# Side-chain swaps in a minibinder against UPF0146 protein PH0209

The target is UPF0146 protein PH0209 from Pyrococcus horikoshii.

Target sequence: MIEVAEIIAREIRRGKIVEIGVGFYLEVAKRLRESGIDILVVDINEKAINYARKQGIKGVVDDIFNPTLGIYKDAKAIYSIRPAPEMMKPLLDLARKLKIPLYIVPLTGDRTPNGMKLINYKGIPIYKWEP

Starting binder: GKSLDDFSDEELKKLLKKNLDIFLKDIEAYLESKEYKELKEAIKNSDPDLYQSLEAARTTPEKPYMAYKVIMKLLYRAKRRLREEKKKKGGKNN

Folding the sequences together gives this model.
């Protein structure tokens, strides 16, 4: 999973990147921050965001099904680690609206959604959408 | 044993919220809880692929993380179904 940070950091050298549905797995966000990225994490669960904040990671509580667009101001990319299938359309809609890349690590297999490219990096499948 | 299909969408949402609350109280203790064991059995009986995703987590740090993701997946599924029920019943679109 840390390999996802490598791909993203290679392609997005600087600026703000937002992780959506961060939960309690902060290793990708931490690695991106170590690379000089302005990382922000989002989850609907306040306790997940409190957990991130205790470890020095900026976070906001928000619902991707009704996103607060101001959260994504100046973002260079968004990504999500093993999102529920229902989150796929809201994630794509947001990326298209913002005109920034979206990276997804799938939960349920290698199926590529329409409009996304599958990248296999160090054995990890990553769906990618680009404006 | 029970299947996820034995629950109404409202019952399933309530079950998943209970599991999530227990998880958030003590992430590692949750994995040994009666609630998680019952949820895993219900998943196994109705969604073998999702059950396999839980079982693929082999390392101690990955197990609670995967449990969280599966709970959230099922919770979003239940929320979507309830939203669809509201649209049919009221004809309202929000």
């Amino acid at each position: 999973m840390i390999e996802v940070a490598e791909i993203i950091a290679r392609e997005i050298r600087r600026g703000k990147i937002v992780e959506i549905g961060v939960g309690f797995y902060l290793e990708v966000a931490k690695r991106l921050r170590e690379s000089g990225i302005d990382i922000l994490v989002v989850d609907i669960n306040e306790k997940a965001i409190n957990y991130a904040r205790k470890q020095g990671i900026k976070g906001v509580v928000d619902d991707i099904f009704n996103p607060t667009l101001g959260i994504y101001k100046d973002a260079k990319a968004i990504y999500s680690i093993r999102p529920a299938p229902e989150m796929m359309k809201p994630l794509l809609d947001l990326a298209r609206k913002l005109k920034i890349p979206l990276y997804i690590v799938p939960l349920t297999g290698d199926r590529t959604p329409n409009g996304m490219k599958l990248i296999n990096y160090k054995g990890i499948p990553i769906y990618k959408w680009e404006p | 044993g029970k299947s996820l299909d034995d629950f109404s969408d409202e019952e399933l949402k309530k079950l998943l919220k209970k599991n999530l609350d227990i998880f958030l109280k003590d992430i590692e203790a949750y994995l040994e809880s009666k609630e998680y064991k019952e949820l895993k059995e219900a998943i196994k009986n109705s969604d073998p692929d999702l059950y396999q995703s839980l079982e693929a987590a082999r390392t101690t740090p990955e197990k609670p993380y995967m449990a969280y993701k599966v709970i959230m997946k099922l919770l979003y599924r239940a929320k979507r179904r309830l939203r669809e029920e509201k649209k049919k019943k009221g004809g309202k679109n929000n």

All structures and binding outcomes here are computed predictions, and experiments might show something different.

## Binder positions 76 and 24

Against the starting binder, our first template, Y76R is predicted to leave a far poorer binder. In helix 5, Y76 rests against target F65, A84, E86 and M87, whereas the mutant cannot be placed reliably on the target. This largely nonpolar patch probably accommodates a charged side chain badly.

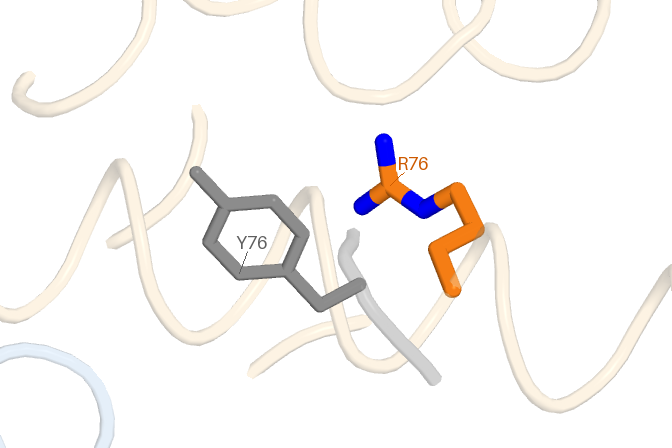
Y76R, with the old binder overlaid on the new pose, the old side chain gray and the new orange; target residues, otherwise blue, are too distant to draw. Throughout, dashed lines are the polar contacts of just the one model drawn; the text follows the consensus of the predictions, so the two can differ.

Mutant L24Q is predicted to be strongly affinity-lowering. L24, in helix 1, lies against target F24 and K47, and with glutamine no dependable complex emerges. Leucine may help seat this particular template, though there are no new contacts to confirm that.

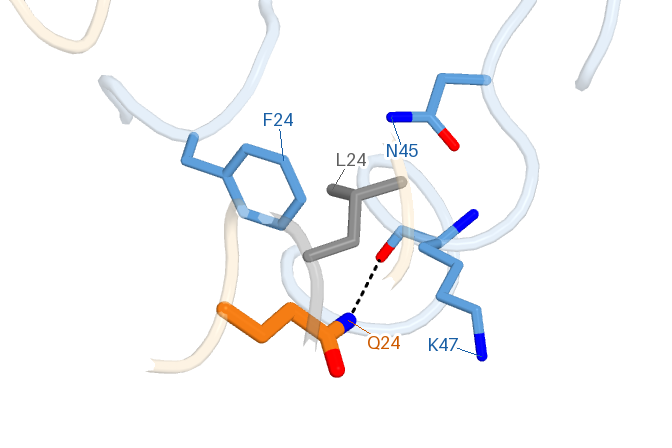
L24Q with target F24, N45 and K47.

## The rim of the interface

At a glance, A57P seems binding-neutral in the model. Neither residue at this loop position holds a target contact. Elsewhere, binder L50 and S53 reach target L107 and T108, gains perhaps offset by binder R58 approaching the like-charged target R82. The template stays.

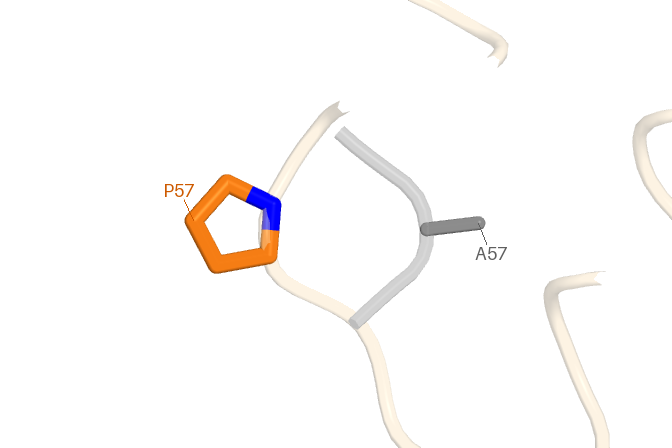
A57P, with the old binder overlaid on the new pose and no target residue near enough to draw.

The K79M mutant is expected to perform on par with the template and is set aside. Neither side chain at this helix 5 position engages the target steadily, which may explain the indifference.

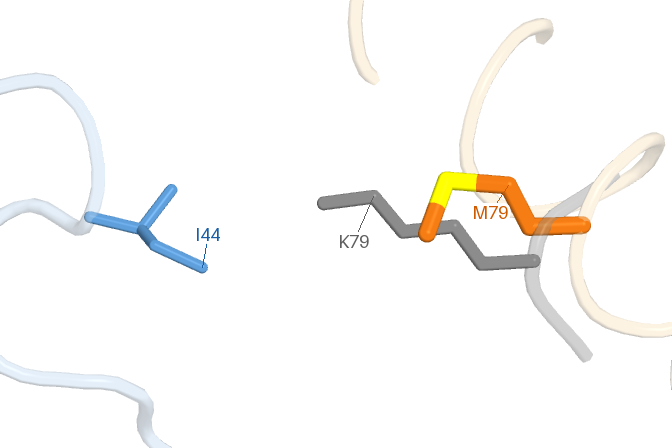
K79M with target I44.

Together, I27P and D49M are predicted to be highly beneficial for binding. In helix 2, proline gives up the contact I27 makes with target F24. In helix 4, methionine reaches target T108, where aspartate had no steady partner. Binder L24 and E62 also gain target N45 and Y25, respectively. The longer nonpolar side chain plausibly helps, but neither swap is tested alone. Both enter the template.

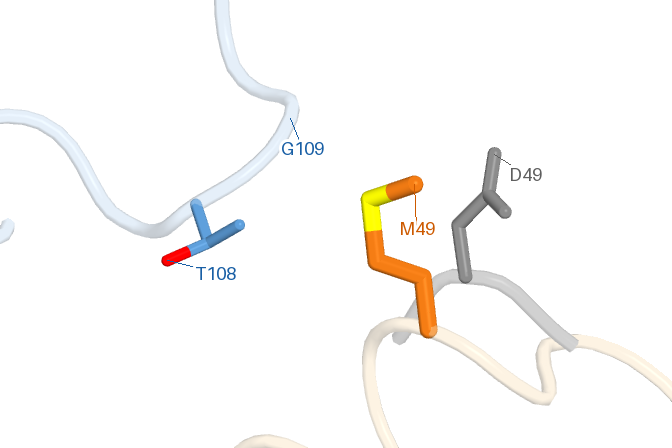
D49M with target T108 and G109.

## The tyrosines of helix 5

Bearing P61L and Y76W, the binder is predicted to bind far less strongly. L61 makes new contacts with target Y25 and E27. W76 keeps target F65 and A84 but trades E86 and M87 for I44. The larger ring may fit poorly, or replacing proline may disturb the helix start.

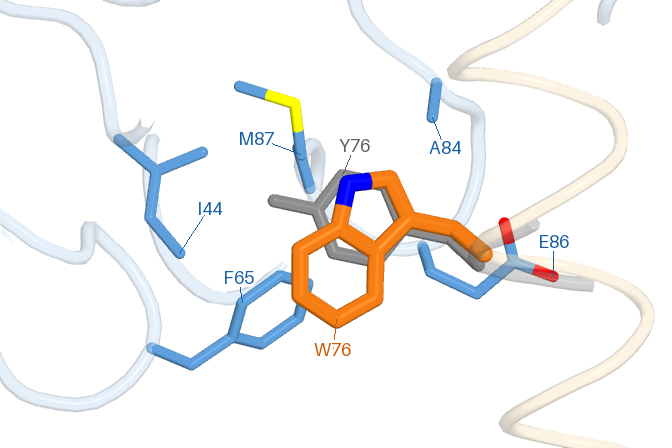
Y76W with target I44, F65, A84, E86 and M87.

Against the template, Y68N with Y76V is predicted to give a much poorer binder. Y68 lies across target G23 and F24 and hydrogen-bonds to D43 and N45, while Y76 covers the patch around target F65. The mutant has no reliable binding arrangement. Shorter side chains probably cannot span these surfaces, although the blame cannot be divided.

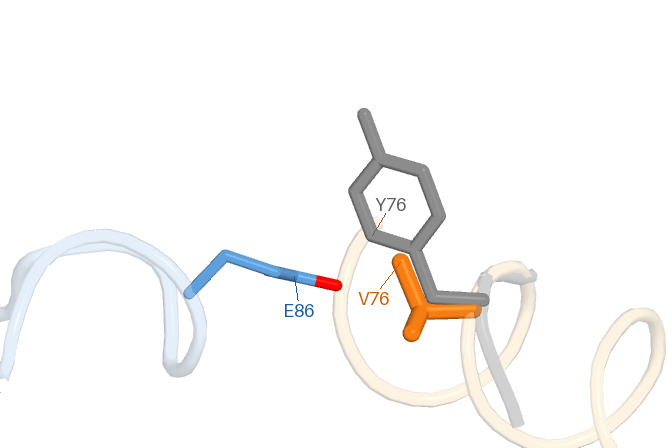
Y76V with target E86, the old binder overlaid on the new pose.

Mutant Y65W is modelled as affinity-preserving and is not kept. Tyrosine touches target F24 and hydrogen-bonds to target Y51, while tryptophan instead meets target M1, Y25, I81 and R82. One set of aromatic contacts seems about as useful as the other.

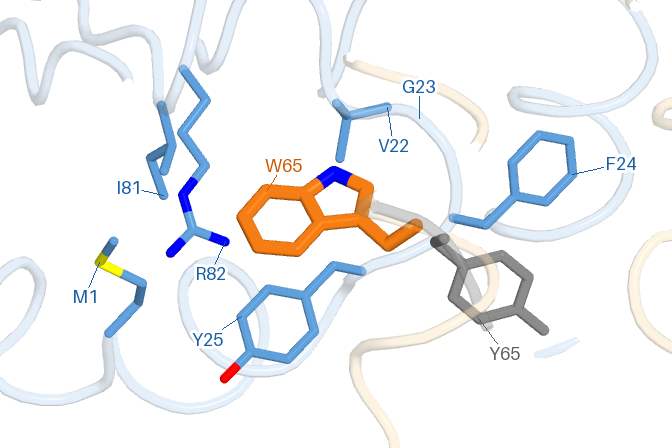
Y65W with nearby target residues, including M1, F24, Y25, I81 and R82.

## Around target F24 and N45

In the model, L24E with R77N seems to hurt binding badly. E24 forms a hydrogen bond to target N45 and a salt bridge to K47, and N77 in helix 5 hydrogen-bonds to target E86, which arginine only grazed. However, binder M49 leaves target T108, and binder Y68 loses its hydrogen bond to target D43 and its packing against N45. These losses may outweigh the new polar pairs.

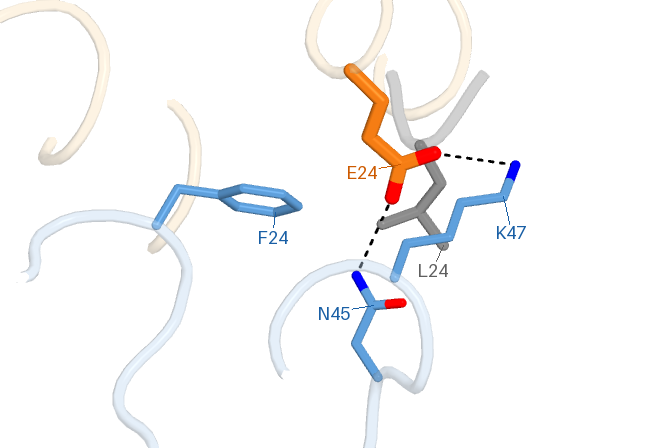
L24E with target F24, N45 and K47.

The P64I mutant is predicted to perform slightly better than the template, and replaces it. Proline, early in helix 5, has no steady partner, whereas isoleucine brushes target F24. A little more nonpolar contact may account for the small gain.

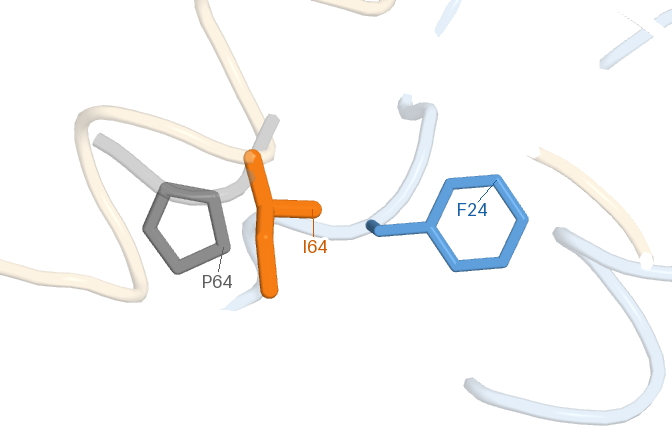
P64I with target F24.

Relative to this template, Y65G is expected to be beneficial for binding. Here tyrosine leans on target Y25 and R82, while glycine only skims F24 and Y25. Binder I64 now settles against target F24, so removing the ring may let its neighbor fit more closely. The swap is carried forward.

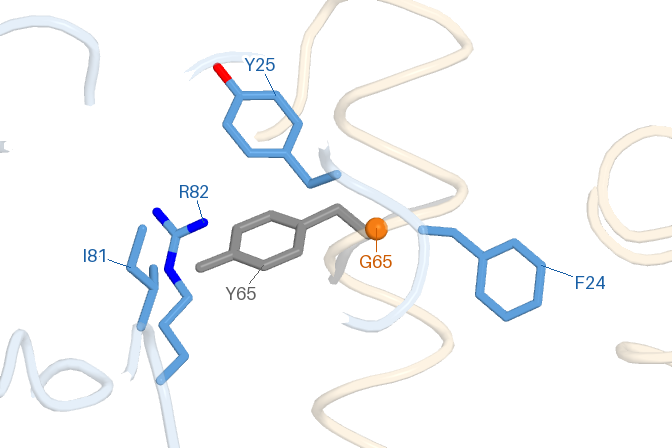
Y65G with target F24, Y25, I81 and R82.

Carrying L20E and L24W, the binder is predicted to bind less strongly. In helix 1, E20 turns a faint contact with target N45 into a hydrogen bond, and W24 adds target A48 to leucine's partners. Yet binder Y68 loses its hold on target F24 and D43, suggesting that the pair displaces it.

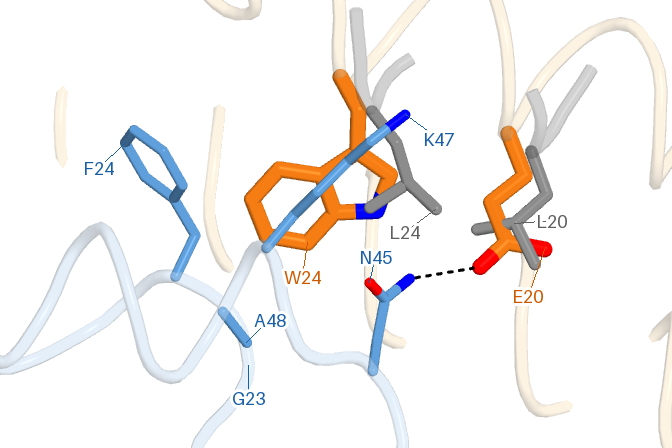
L24W and L20E with target G23, F24, N45, K47 and A48.

## The contact faces of helices 1 and 5

K25D with K73R is predicted to leave binding about unchanged, so the template stands. Either residue at binder position 25 only grazes target K47. Like lysine, R73 contacts target P85 and forms a salt bridge with D110. Keeping the charge may be enough, since its added contacts with target L107 and the P83 backbone bring no evident gain.

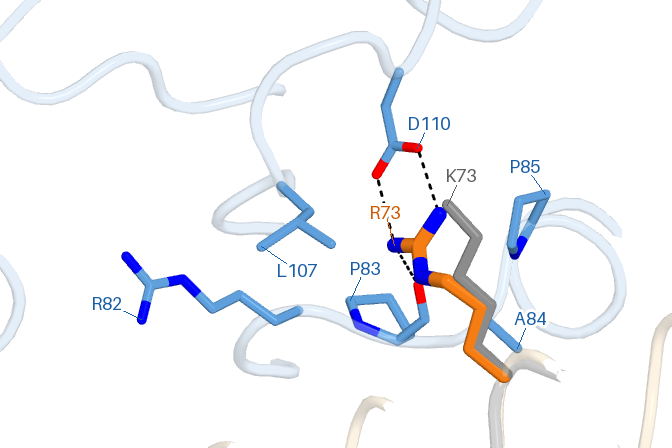
K73R with nearby target residues, including P83, P85, L107 and D110.

The mutant combining E62K and Y76M is computed to be affinity-preserving and is not adopted. K62 only brushes target Y25 and E27, where glutamate rested on Y25. M76 retains target F65, A84 and M87, which suggests that this patch needs a well-fitting nonpolar group, not necessarily a ring.

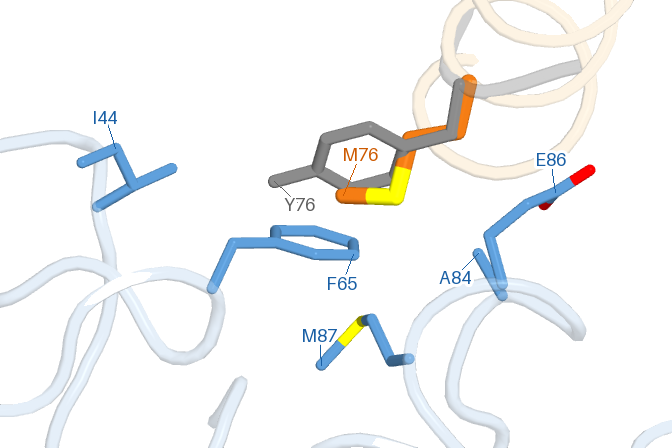
Y76M with target I44, F65, A84, E86 and M87.

L24F with R77K looks binding-neutral in the prediction, and the template is retained. Phenylalanine keeps leucine's partners, target F24, N45 and K47, and lysine stays as marginal to target E86 as arginine. Both swaps appear to preserve the local chemistry.

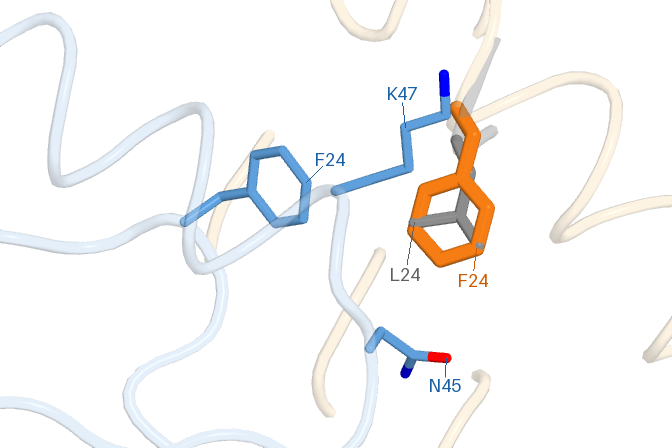
Binder swap L24F with target F24, N45 and K47.

The K69W mutant is expected to perform on par with the template, which stays. K69 hydrogen-bonds to the backbone of target G21 and I81 and lies along R82. Tryptophan keeps the I81 bond and R82 contact, and its packing against target Y25 and I81 may repay the lost G21 bond.

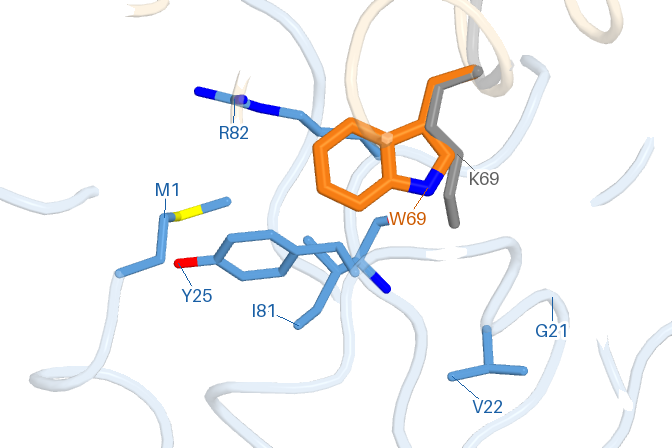
K69W with nearby target residues, including G21, Y25, I81 and R82.

K69V with K73Y is predicted to be detrimental to binding. V69 touches target R82 and L107, but its side chain cannot donate hydrogen bonds. Y73 touches target P85 and L107 but forfeits the D110 salt bridge. Either polar loss could matter, as could binder M49 slipping off target T108.

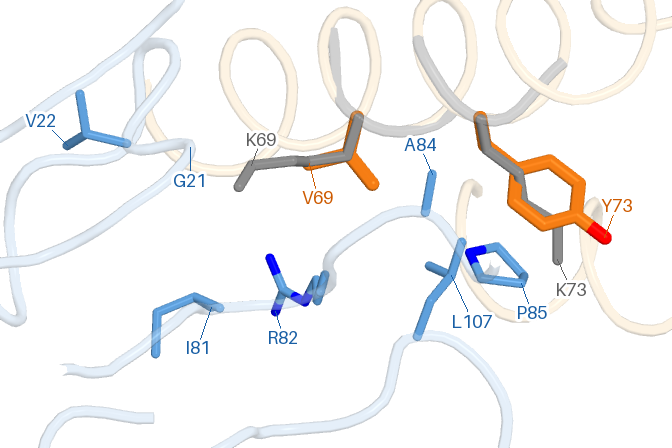
K73Y and K69V with nearby target residues, including G21, I81, R82, P85 and L107.

Bearing L24E alone, the binder is predicted to bind with about unchanged strength, and the swap is not kept. Glutamate gives up target F24 but hydrogen-bonds to N45 and stays against K47, perhaps an even trade. The earlier large loss may therefore reflect R77N, the combination or the different template.

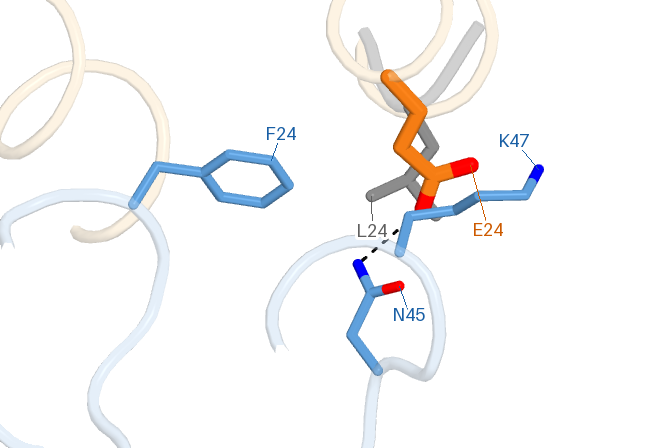
L24E with target F24, N45 and K47.

## What the target wants from a binder

The best design carries I27P, D49M, P64I and Y65G. It is predicted to bind far better than the start, with a confidently modelled interface.

Final binder: GKSLDDFSDEELKKLLKKNLDIFLKDPEAYLESKEYKELKEAIKNSDPMLYQSLEAARTTPEKIGMAYKVIMKLLYRAKRRLREEKKKKGGKNN

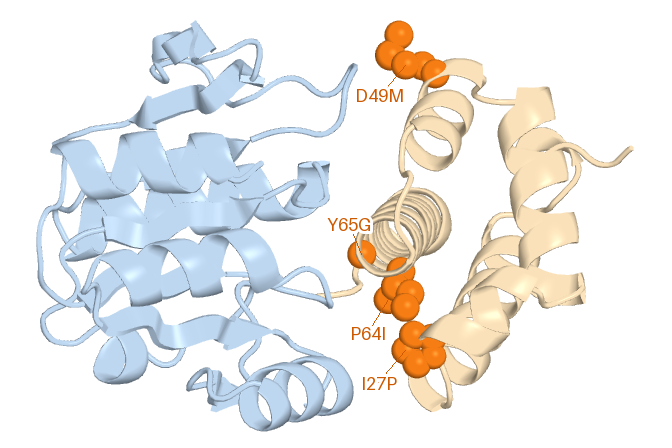
The final complex, with the target pale blue, the binder pale orange and side chains that differ from the start as orange spheres.

The predictions favor nonpolar cover for target F24, supplied in the final model by binder F23, L24, P27, I64 and Y68, with glycine at position 65 beside I64. Binder Y68 also hydrogen-bonds to target D43 and N45, and mutants that lose the D43 bond fare worse. Binder M49, favored together with P27, extends the interface to target T108.

Along helix 5, the predictions favor a hydrogen-bond donor at 69 for the target backbone, a positive charge at 73 for target D110, and tyrosine or methionine at 76 for target F65, A84 and M87. Binder M66 against target R82 and L107, and the salt bridge from binder R80 to target E86, are present but untested.

They disfavor arginine at 76 and, on the starting template, glutamine at 24. Paired swaps also caution against tryptophan or valine at 76, tryptophan at 24, shortening Y68, and removing the polar bonds of 69 and 73 together. A new contact is best judged alongside what the rest of the interface gives up.